Q: What chemical problem does this site on FlaF, a flagellar biosynthesis regulatory protein from Hyphomicrobiales, pose for a nanobody?

A: Its mostly helical surface mixes hydrophobic side chains with charged ones, so a binder must cover the former without stranding the latter away from water. Every structure here, like every gain, loss or neutral effect, is computed rather than measured.

Q: Each chain is numbered sequentially, without an antibody scheme. The target is: MRSAAQAYKNVSRQTSSPRELEASLLLQAAARLQAVQENWDSDNGARAKLDDALLYNRKLWSVFVGDMADASHPMPRELRQNFLNIGLFVMNHTVTVMSNPQPERLGSLININREIAAGLLGRA

The starting nanobody, which serves as the current lead, is: EVKLVESGGGLVQPGGSLRLSCAASGSISRFLYVGWYRQTPGKQRDLVADISPFDNTYYGDSVKGRFTISRDNTKNTVYLQMNSLKPEDTAVYYCYGSSLFGREYWGQGTQVTVSS

A model of the two together, with the target as the first chain:
């Protein structure tokens, strides 16, 4: 079976709530990273797959950061700032992992995405 | 606040083509999905096509193979190329963007009429 990323890719655009679609994007990014983590030593081209997974996640977080950086955003300021701080960590950590790849360094990125996705779905 | 403005609608014969444009007043890179809905009088808006930040596209069944969505992030513009137009494609077409936490942005709409 392809990874959990493939399973989340199958979420229907027409039938999913906005929060389900948002969580699906985060979970797809997490699953791509986890697949790289789980197959670290077993694949020719593992570095290209690592870079693709990291850049996929970075692009997603750049969309979130761009949205939350808008001062006119209706979300409460404290929540916006917390989200922006997480996004900055993701951006900086992505650079760190690309510079010095180790599988355990993916864990924080994977967990962040899963925790945010759980929050979007109303699961603590 | 980002504003979306559609253009390119009009009257066209069956089998013809039109290209719709949607200009955003801000960056479209901040949207999770950007695309097009259409509405005929008395009916709900239907998703025609959208595109994700990763350039994954979605097309409604009735337009798949005939319509192509694209975007140009440097021009903050989304396009809908509509080929092989049918009378059933007659509708007001709305540019649409979505962002985190279910927020939606809508254009004013542009009329497309396909009639012989």
């Amino acid at each position: 079976m392809r990874s959990a990323a493939q399973a989340y890719k199958n979420v229907s655009r027409q039938t999913s709530s906005p929060r389900e679609l948002e969580a699906s994007l985060l979970l797809q990014a997490a699953a791509r990273l986890q697949a790289v983590q789980e197959n670290w030593d077993s694949d020719n081209g593992a570095r290209a797959k690592l870079d693709d997974a990291l850049l996929y996640n970075r692009k997603l977080w750049s969309v979130f950061v761009g949205d939350m950086a808008d001062a006119s955003h209706p979300m409460p300021r404290e929540l916006r700032q917390n989200f922006l701080n997480i996004g900055l960590f993701v951006m900086n950590h992505t650079v760190t992992v690309m510079s010095n790849p180790q599988p355990e360094r993916l864990g924080s990125l994977i967990n962040i995405n899963r925790e945010i996705a759980a929050g979007l779905l109303g699961r603590a | 606040e980002v504003k979306l403005v559609e253009s390119g609608g009009g009257l066209v014969q069956p089998g013809g083509s039109l290209r719709l444009s949607c200009a955003a007043s801000g960056s479209i890179s901040r949207f999770l999905y950007v695309g097009w809905y259409r509405q005929t009088p008395g009916k709900q808006r239907d998703l025609v096509a959208d595109i994700s930040p990763f350039d994954n596209t979605y097309y409604g069944d009735s337009v798949k193979g005939r319509f192509t969505i694209s975007r140009d992030n440097t021009k903050n513009t989304v396009y809908l190329q509509m080929n092989s137009l049918k009378p059933e494609d007659t509708a007001v077409y709305y540019c649409y963007g979505s962002s985190l936490f279910g927020r939606e942005y809508w254009g004013q709409g542009t009329q497309v009429t396909v009639s012989s």

What does Y58L+L100I do in the opening round?

A: Tyr58 in CDR2 packs on target Arg13 and hydrogen-bonds to Gln14. Leu100 in CDR3 sits among target Glu22, Phe64, Met68, Phe83 and Leu120, its backbone bonding to Asp67. The pair is predicted to be severely damaging, and no reliable complex emerges. Lost hydrogen bonding or isoleucine's different branching could be responsible.

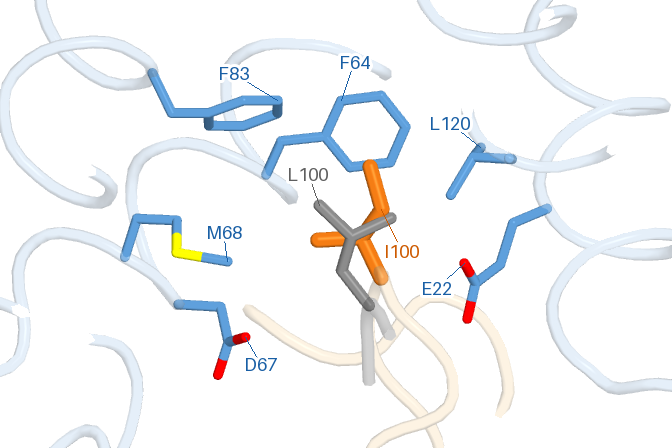
L100I beside target Phe64, Met68 and Phe83, with the old side chain gray, the new one orange and target residues blue. The close-ups each come from a single predicted structure, whose polar contacts are dashed; the discussion ignores those that don't recur across predictions.

Q: What about R30M+L100V?

A: Besides changing Leu100, this replaces Arg30 in CDR1, which forms salt bridges with target Asp67 and Asp70. The calculation strongly disfavors it and finds no convincing placement. Methionine lacks the charge and valine has less reach, but their effects cannot be separated.

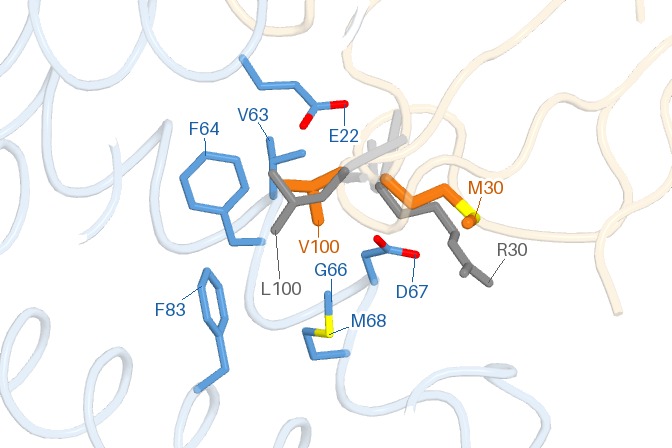
R30M+L100V laid onto the earlier pose, near target Phe64, Asp67 and Met68.

Q: And L32Y+L100R?

A: Leu32 in CDR1 rests on target Leu25, Val63 and Phe64, adjoining the patch that holds Leu100. This variant is predicted to bind far more weakly, with its position uncertain. Both replacements bring bulk and polarity to hydrophobic surfaces, so either may fit poorly.

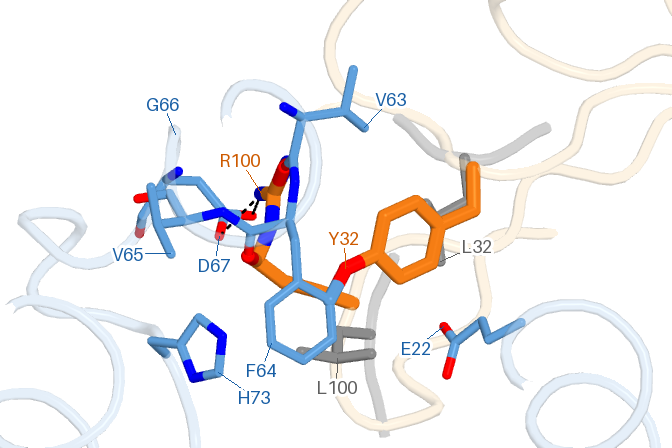
L32Y+L100R with target Glu22, Val63, Phe64 and Asp67.

Q: How does F101R fare?

A: Phe101 in CDR3 packs against target Arg19, Met68, Met75 and Leu120, while its backbone bonds to Glu22. The edit is expected to hurt badly, leaving no dependable pose. It probably forces a positive charge among hydrophobic groups and next to the target's own arginine.

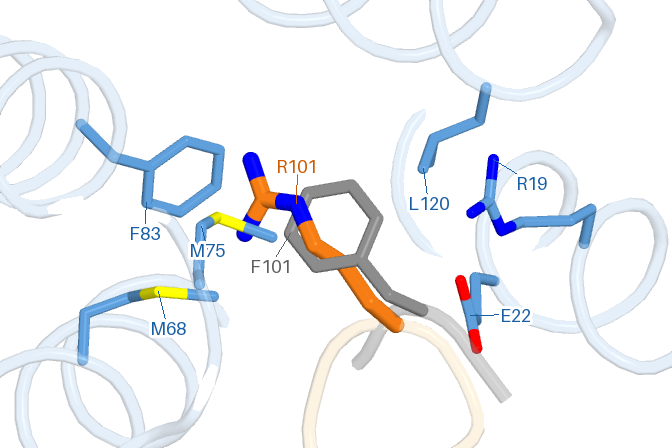
F101R laid onto the earlier pose, among target Arg19, Met68, Met75 and Leu120.

Q: What happens with S99F?

A: Ser99 in CDR3 only grazes target Glu22 and Asp67. Phenylalanine here is predicted to impair binding. The ring lies against Asp67, while binder Arg30 trades its salt bridge to that residue for contact with Gly66, and binder Pro53 leaves target Val63. Covering an acid with a ring may not repay those losses.

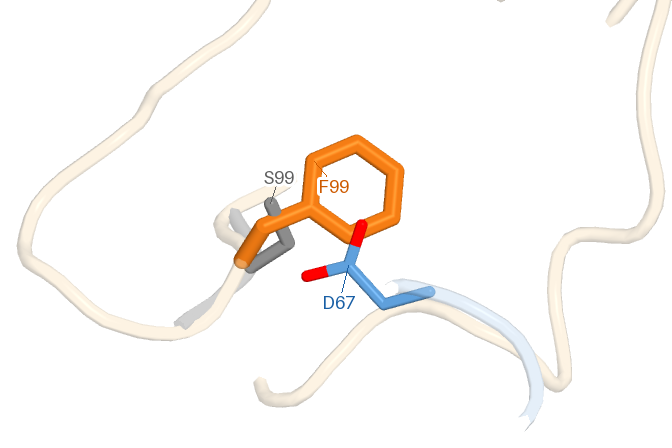
S99F beside target Asp67.

Q: What does L100E do by itself?

A: It replaces the leucine nestled against target Phe64, Met68 and Phe83. The change is predicted to be highly damaging, and no trustworthy arrangement is found. Burying a carboxylate there, near the target's acidic Glu22 and Asp67, is likely to be costly.

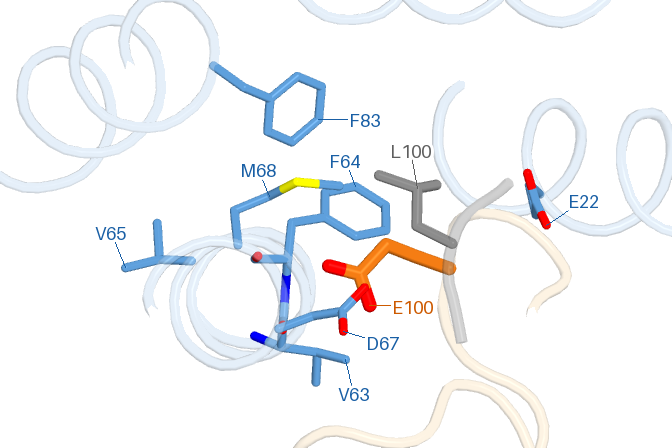
L100E laid onto the earlier pose, near target Glu22, Phe64, Asp67 and Phe83.

Q: And L32W?

A: This exchanges the leucine touching target Leu25, Val63 and Phe64. Binding is predicted to be much weaker, with no settled pose. Tryptophan is hydrophobic too, so size or shape is the likelier trouble, as it may be for tyrosine here.

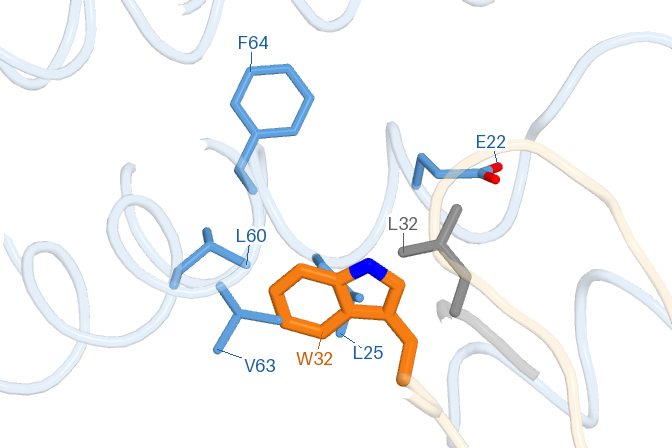
L32W with target Leu25, Val63 and Phe64.

Q: What comes of S99K+F101V?

A: Ser99 lies at the fringe of target Asp67, while Phe101 spans Arg19, Met68, Met75 and Leu120. The calculation heavily disfavors the pair. Lys99 touches Asp67, which loses its salt bridge to binder Arg30. Val101 keeps the backbone bond to Glu22 but packs only on Met75, suggesting an underfilled pocket, though neither edit is isolated.

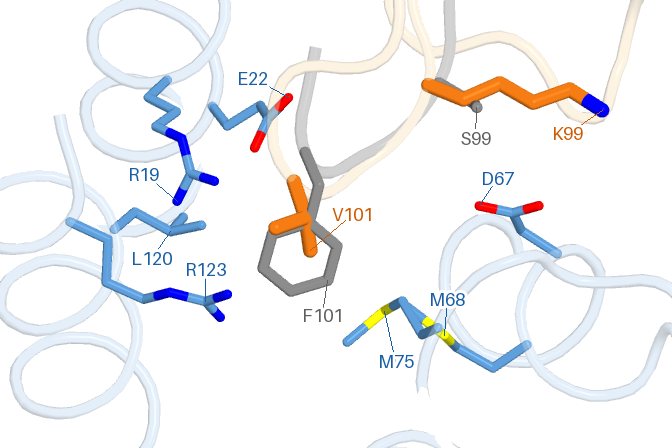
S99K+F101V with target Arg19, Asp67, Met68 and Met75.

Q: How about Y33P+L100Y?

A: Tyr33 in CDR1 lies on target Arg13 and Leu25, and Leu100 occupies the patch around Phe64. Together the edits are expected to hurt greatly. Tyr100 retains most of leucine's contacts, but Pro33 touches only target Leu21. Proline may distort the loop, or tyrosine may crowd the patch.

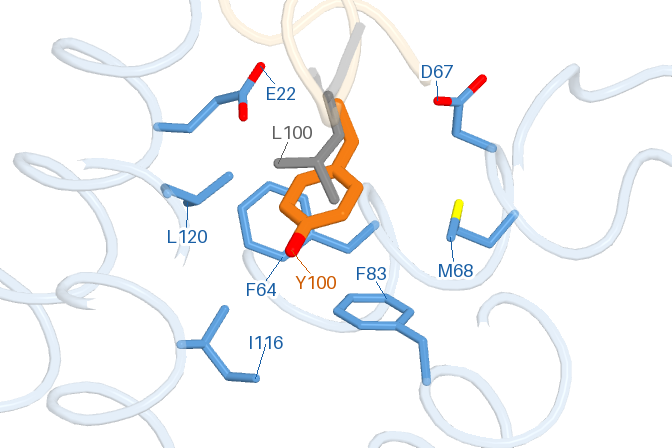
L100Y among target Phe64, Met68, Phe83 and Leu120.

Q: What is the effect of Y96Q?

A: Tyr96, at the base of CDR3, just brushes target Arg13. Glutamine is predicted to impair binding severely, and the complex becomes uncertain. So faint a contact does not explain this; perhaps the ring supports the binder's own loops.

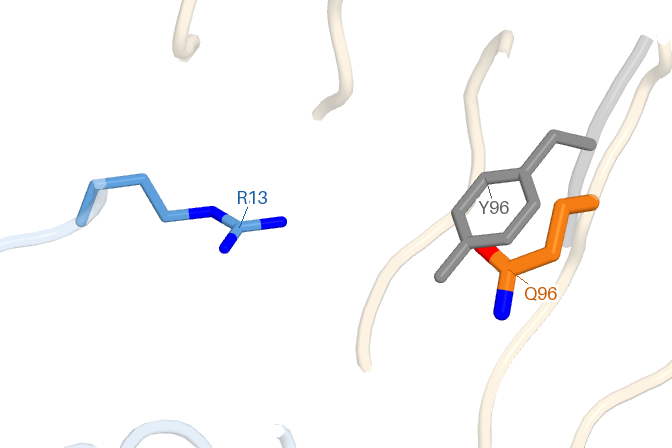
Y96Q near target Arg13.

Q: And Y33F?

A: It removes the hydroxyl from the ring resting on target Arg13 and Leu25. This is predicted to improve binding, and the variant becomes the current lead. Phe33 packs on Leu21 and Leu25, a pair of leucines that plausibly suits a wholly nonpolar ring.

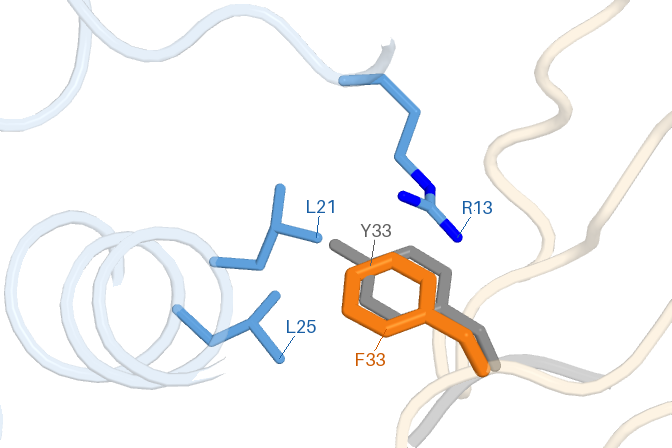
Y33F with target Arg13, Leu21 and Leu25.

Q: From there, what does F33L do?

A: It replaces the ring now covering target Leu21 and Leu25. The edit is strongly disfavored by the calculation. Leu33 touches Tyr8 and Leu21 but misses Leu25, and binder Tyr58 loses its hold on target Gln14. A flat ring seems to bridge the leucines better.

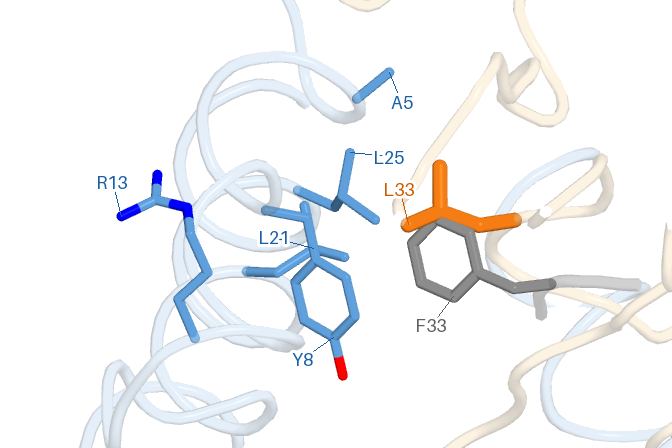
F33L with target Tyr8, Leu21 and Leu25.

Q: What about F31D+F101R?

A: Phe31 in CDR1 skims target Val63, and Phe101 fills the pocket by Met68 and Met75. The pair is predicted to be very damaging, with no credible pose. F101R caused a similar loss alone, so this says little about Asp31.

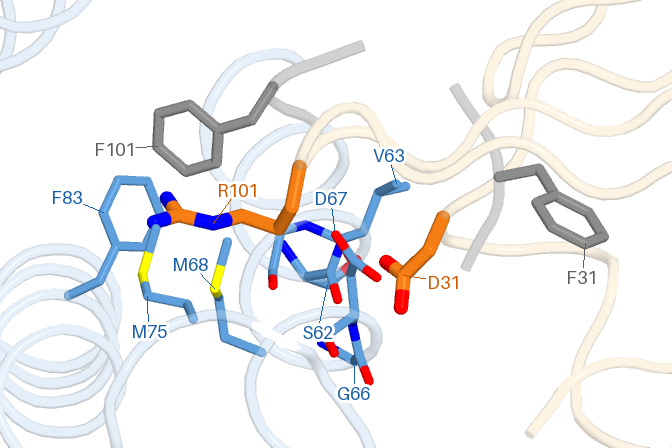
F31D+F101R laid onto the earlier pose, near target Val63, Met68 and Met75.

Q: And N56S+F101M?

A: Binder Asn56 in CDR2 has no lasting target contact, whereas Phe101 has its pocket. The variant is predicted to bind much more weakly. Ser56 remains uninvolved. Met101 keeps target Arg19, Met75 and Leu120 but loses Met68, and binder Leu100 slips off Leu120. A flexible chain may fill the space less well than a ring, although Ser56 could contribute.

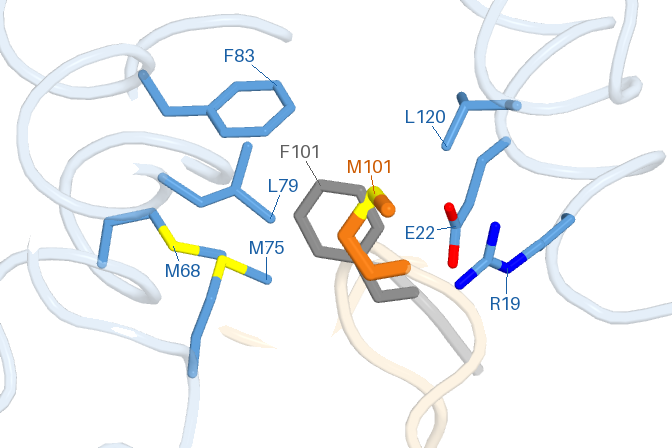
F101M with target Arg19, Met68, Met75 and Leu120.

Q: What does P53L+S99K bring?

A: Pro53 in CDR2 touches target Val63, and in the current lead Ser99 hydrogen-bonds to Asp67. The pair is expected to help and is carried forward. Leu53 reaches target Lys59, Leu60 and Val63, and binder Asn56 gains a hydrogen bond to Gln28. Lys99 makes little contact, while binder Arg30 loses both salt bridges. Broader packing by leucine may outweigh that loss, but its share is not isolated.

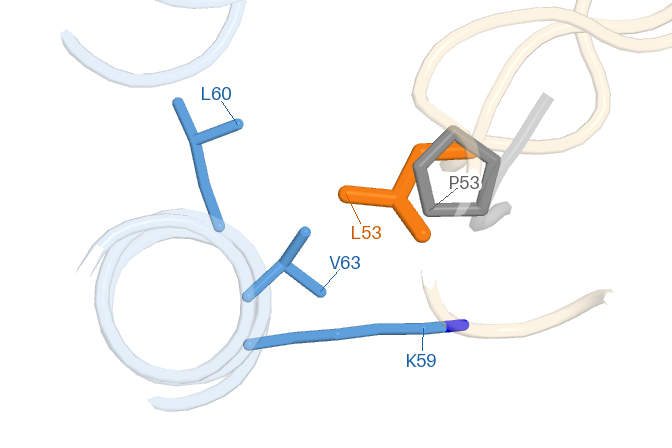
P53L beside target Lys59, Leu60 and Val63.

Q: How does S52N+F54Q compare?

A: In CDR2, Ser52 barely reaches target Leu25, while Phe54 packs on Leu25, Tyr56 and Leu60. The combination is predicted to be advantageous and becomes the current lead. Asn52 and binder Leu53 now pack on Leu25, and Gln54 lies against target Tyr56, hydrogen-bonding to its backbone. Binder Asn56 loses its bond to Gln28. The loop may seat better overall, though neither edit can take sole credit.

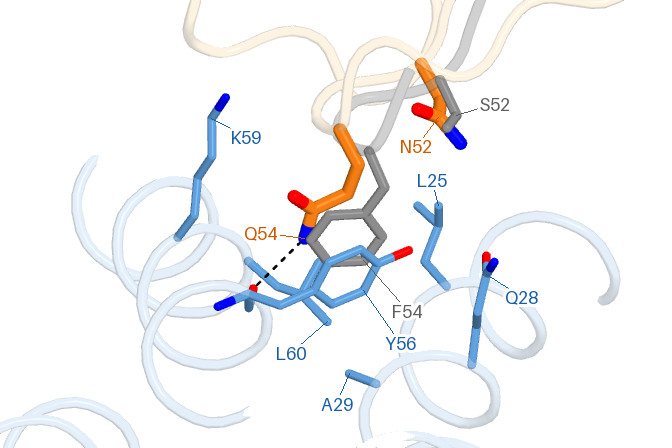
S52N+F54Q with target Leu25, Gln28, Tyr56 and Leu60.

Q: And N52I+Y59H?

A: Asn52 contacts target Leu25, while binder Tyr59 in CDR2 makes no steady contact. The calculation disfavors this pair. Ile52 packs on target Arg13 instead, and His59 stays clear. Hydrogen bonds from binder Leu53 to target Lys59 and from Gln54 to Tyr56 disappear, suggesting that CDR2 shifts, although binder Arg30 regains its salt bridge to Asp70.

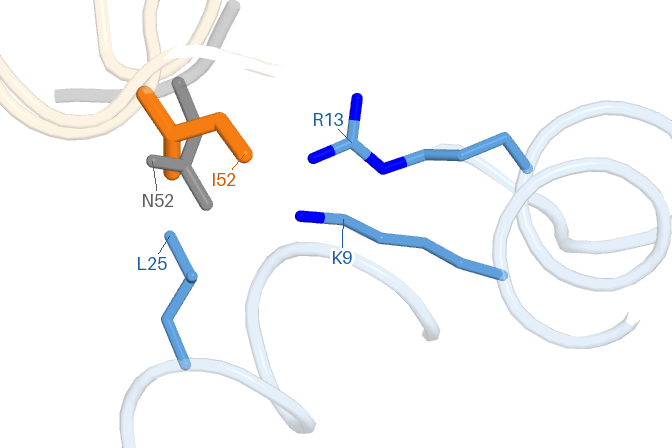
N52I with target Lys9, Arg13 and Leu25.

Q: Which design is best overall?

A: The one carrying Y33F+S52N+P53L+F54Q+S99K. It is predicted to bind far more tightly than the start, with a confidently modelled interface. Its sequence is: EVKLVESGGGLVQPGGSLRLSCAASGSISRFLFVGWYRQTPGKQRDLVADINLQDNTYYGDSVKGRFTISRDNTKNTVYLQMNSLKPEDTAVYYCYGSKLFGREYWGQGTQVTVSS

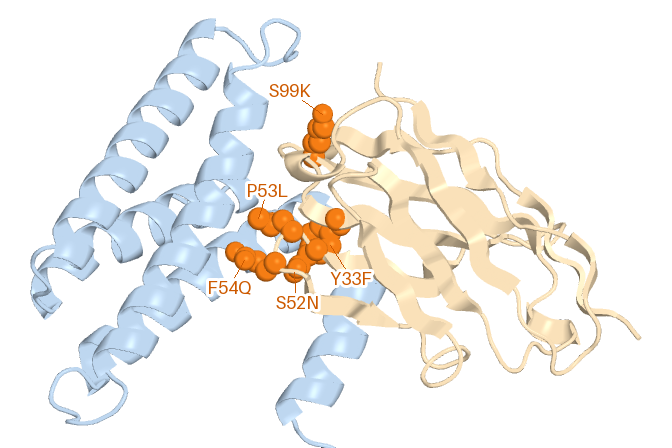
The final complex, with the target pale blue, the binder pale orange and side chains that differ from the start as orange spheres.

Q: What does this target want from a binder?

A: The predictions favor Leu100 and Phe101 in the hydrophobic patch formed by target Phe64, Met68, Met75, Phe83 and Leu120. They also favor a compact leucine at binder position 32 and a nonpolar ring at 33, both against target Leu25. In CDR2, they favor Leu53 on target Lys59 and Leu60, flanked by the amides Asn52 and Gln54, though these are only assessed in combinations.

Polar contacts complete the modelled interface: binder Asp50 pairs with target Arg13, Tyr58 with Gln14, Arg103 with Asp67 and His73, and the CDR3 backbone with Glu22. Binder Arg30's salt bridges appear dispensable.

The calculations argue against charge at binder positions 100 and 101, bulky rings at 32 or 99, and giving up the rings at 33, 101 or the barely contacting 96.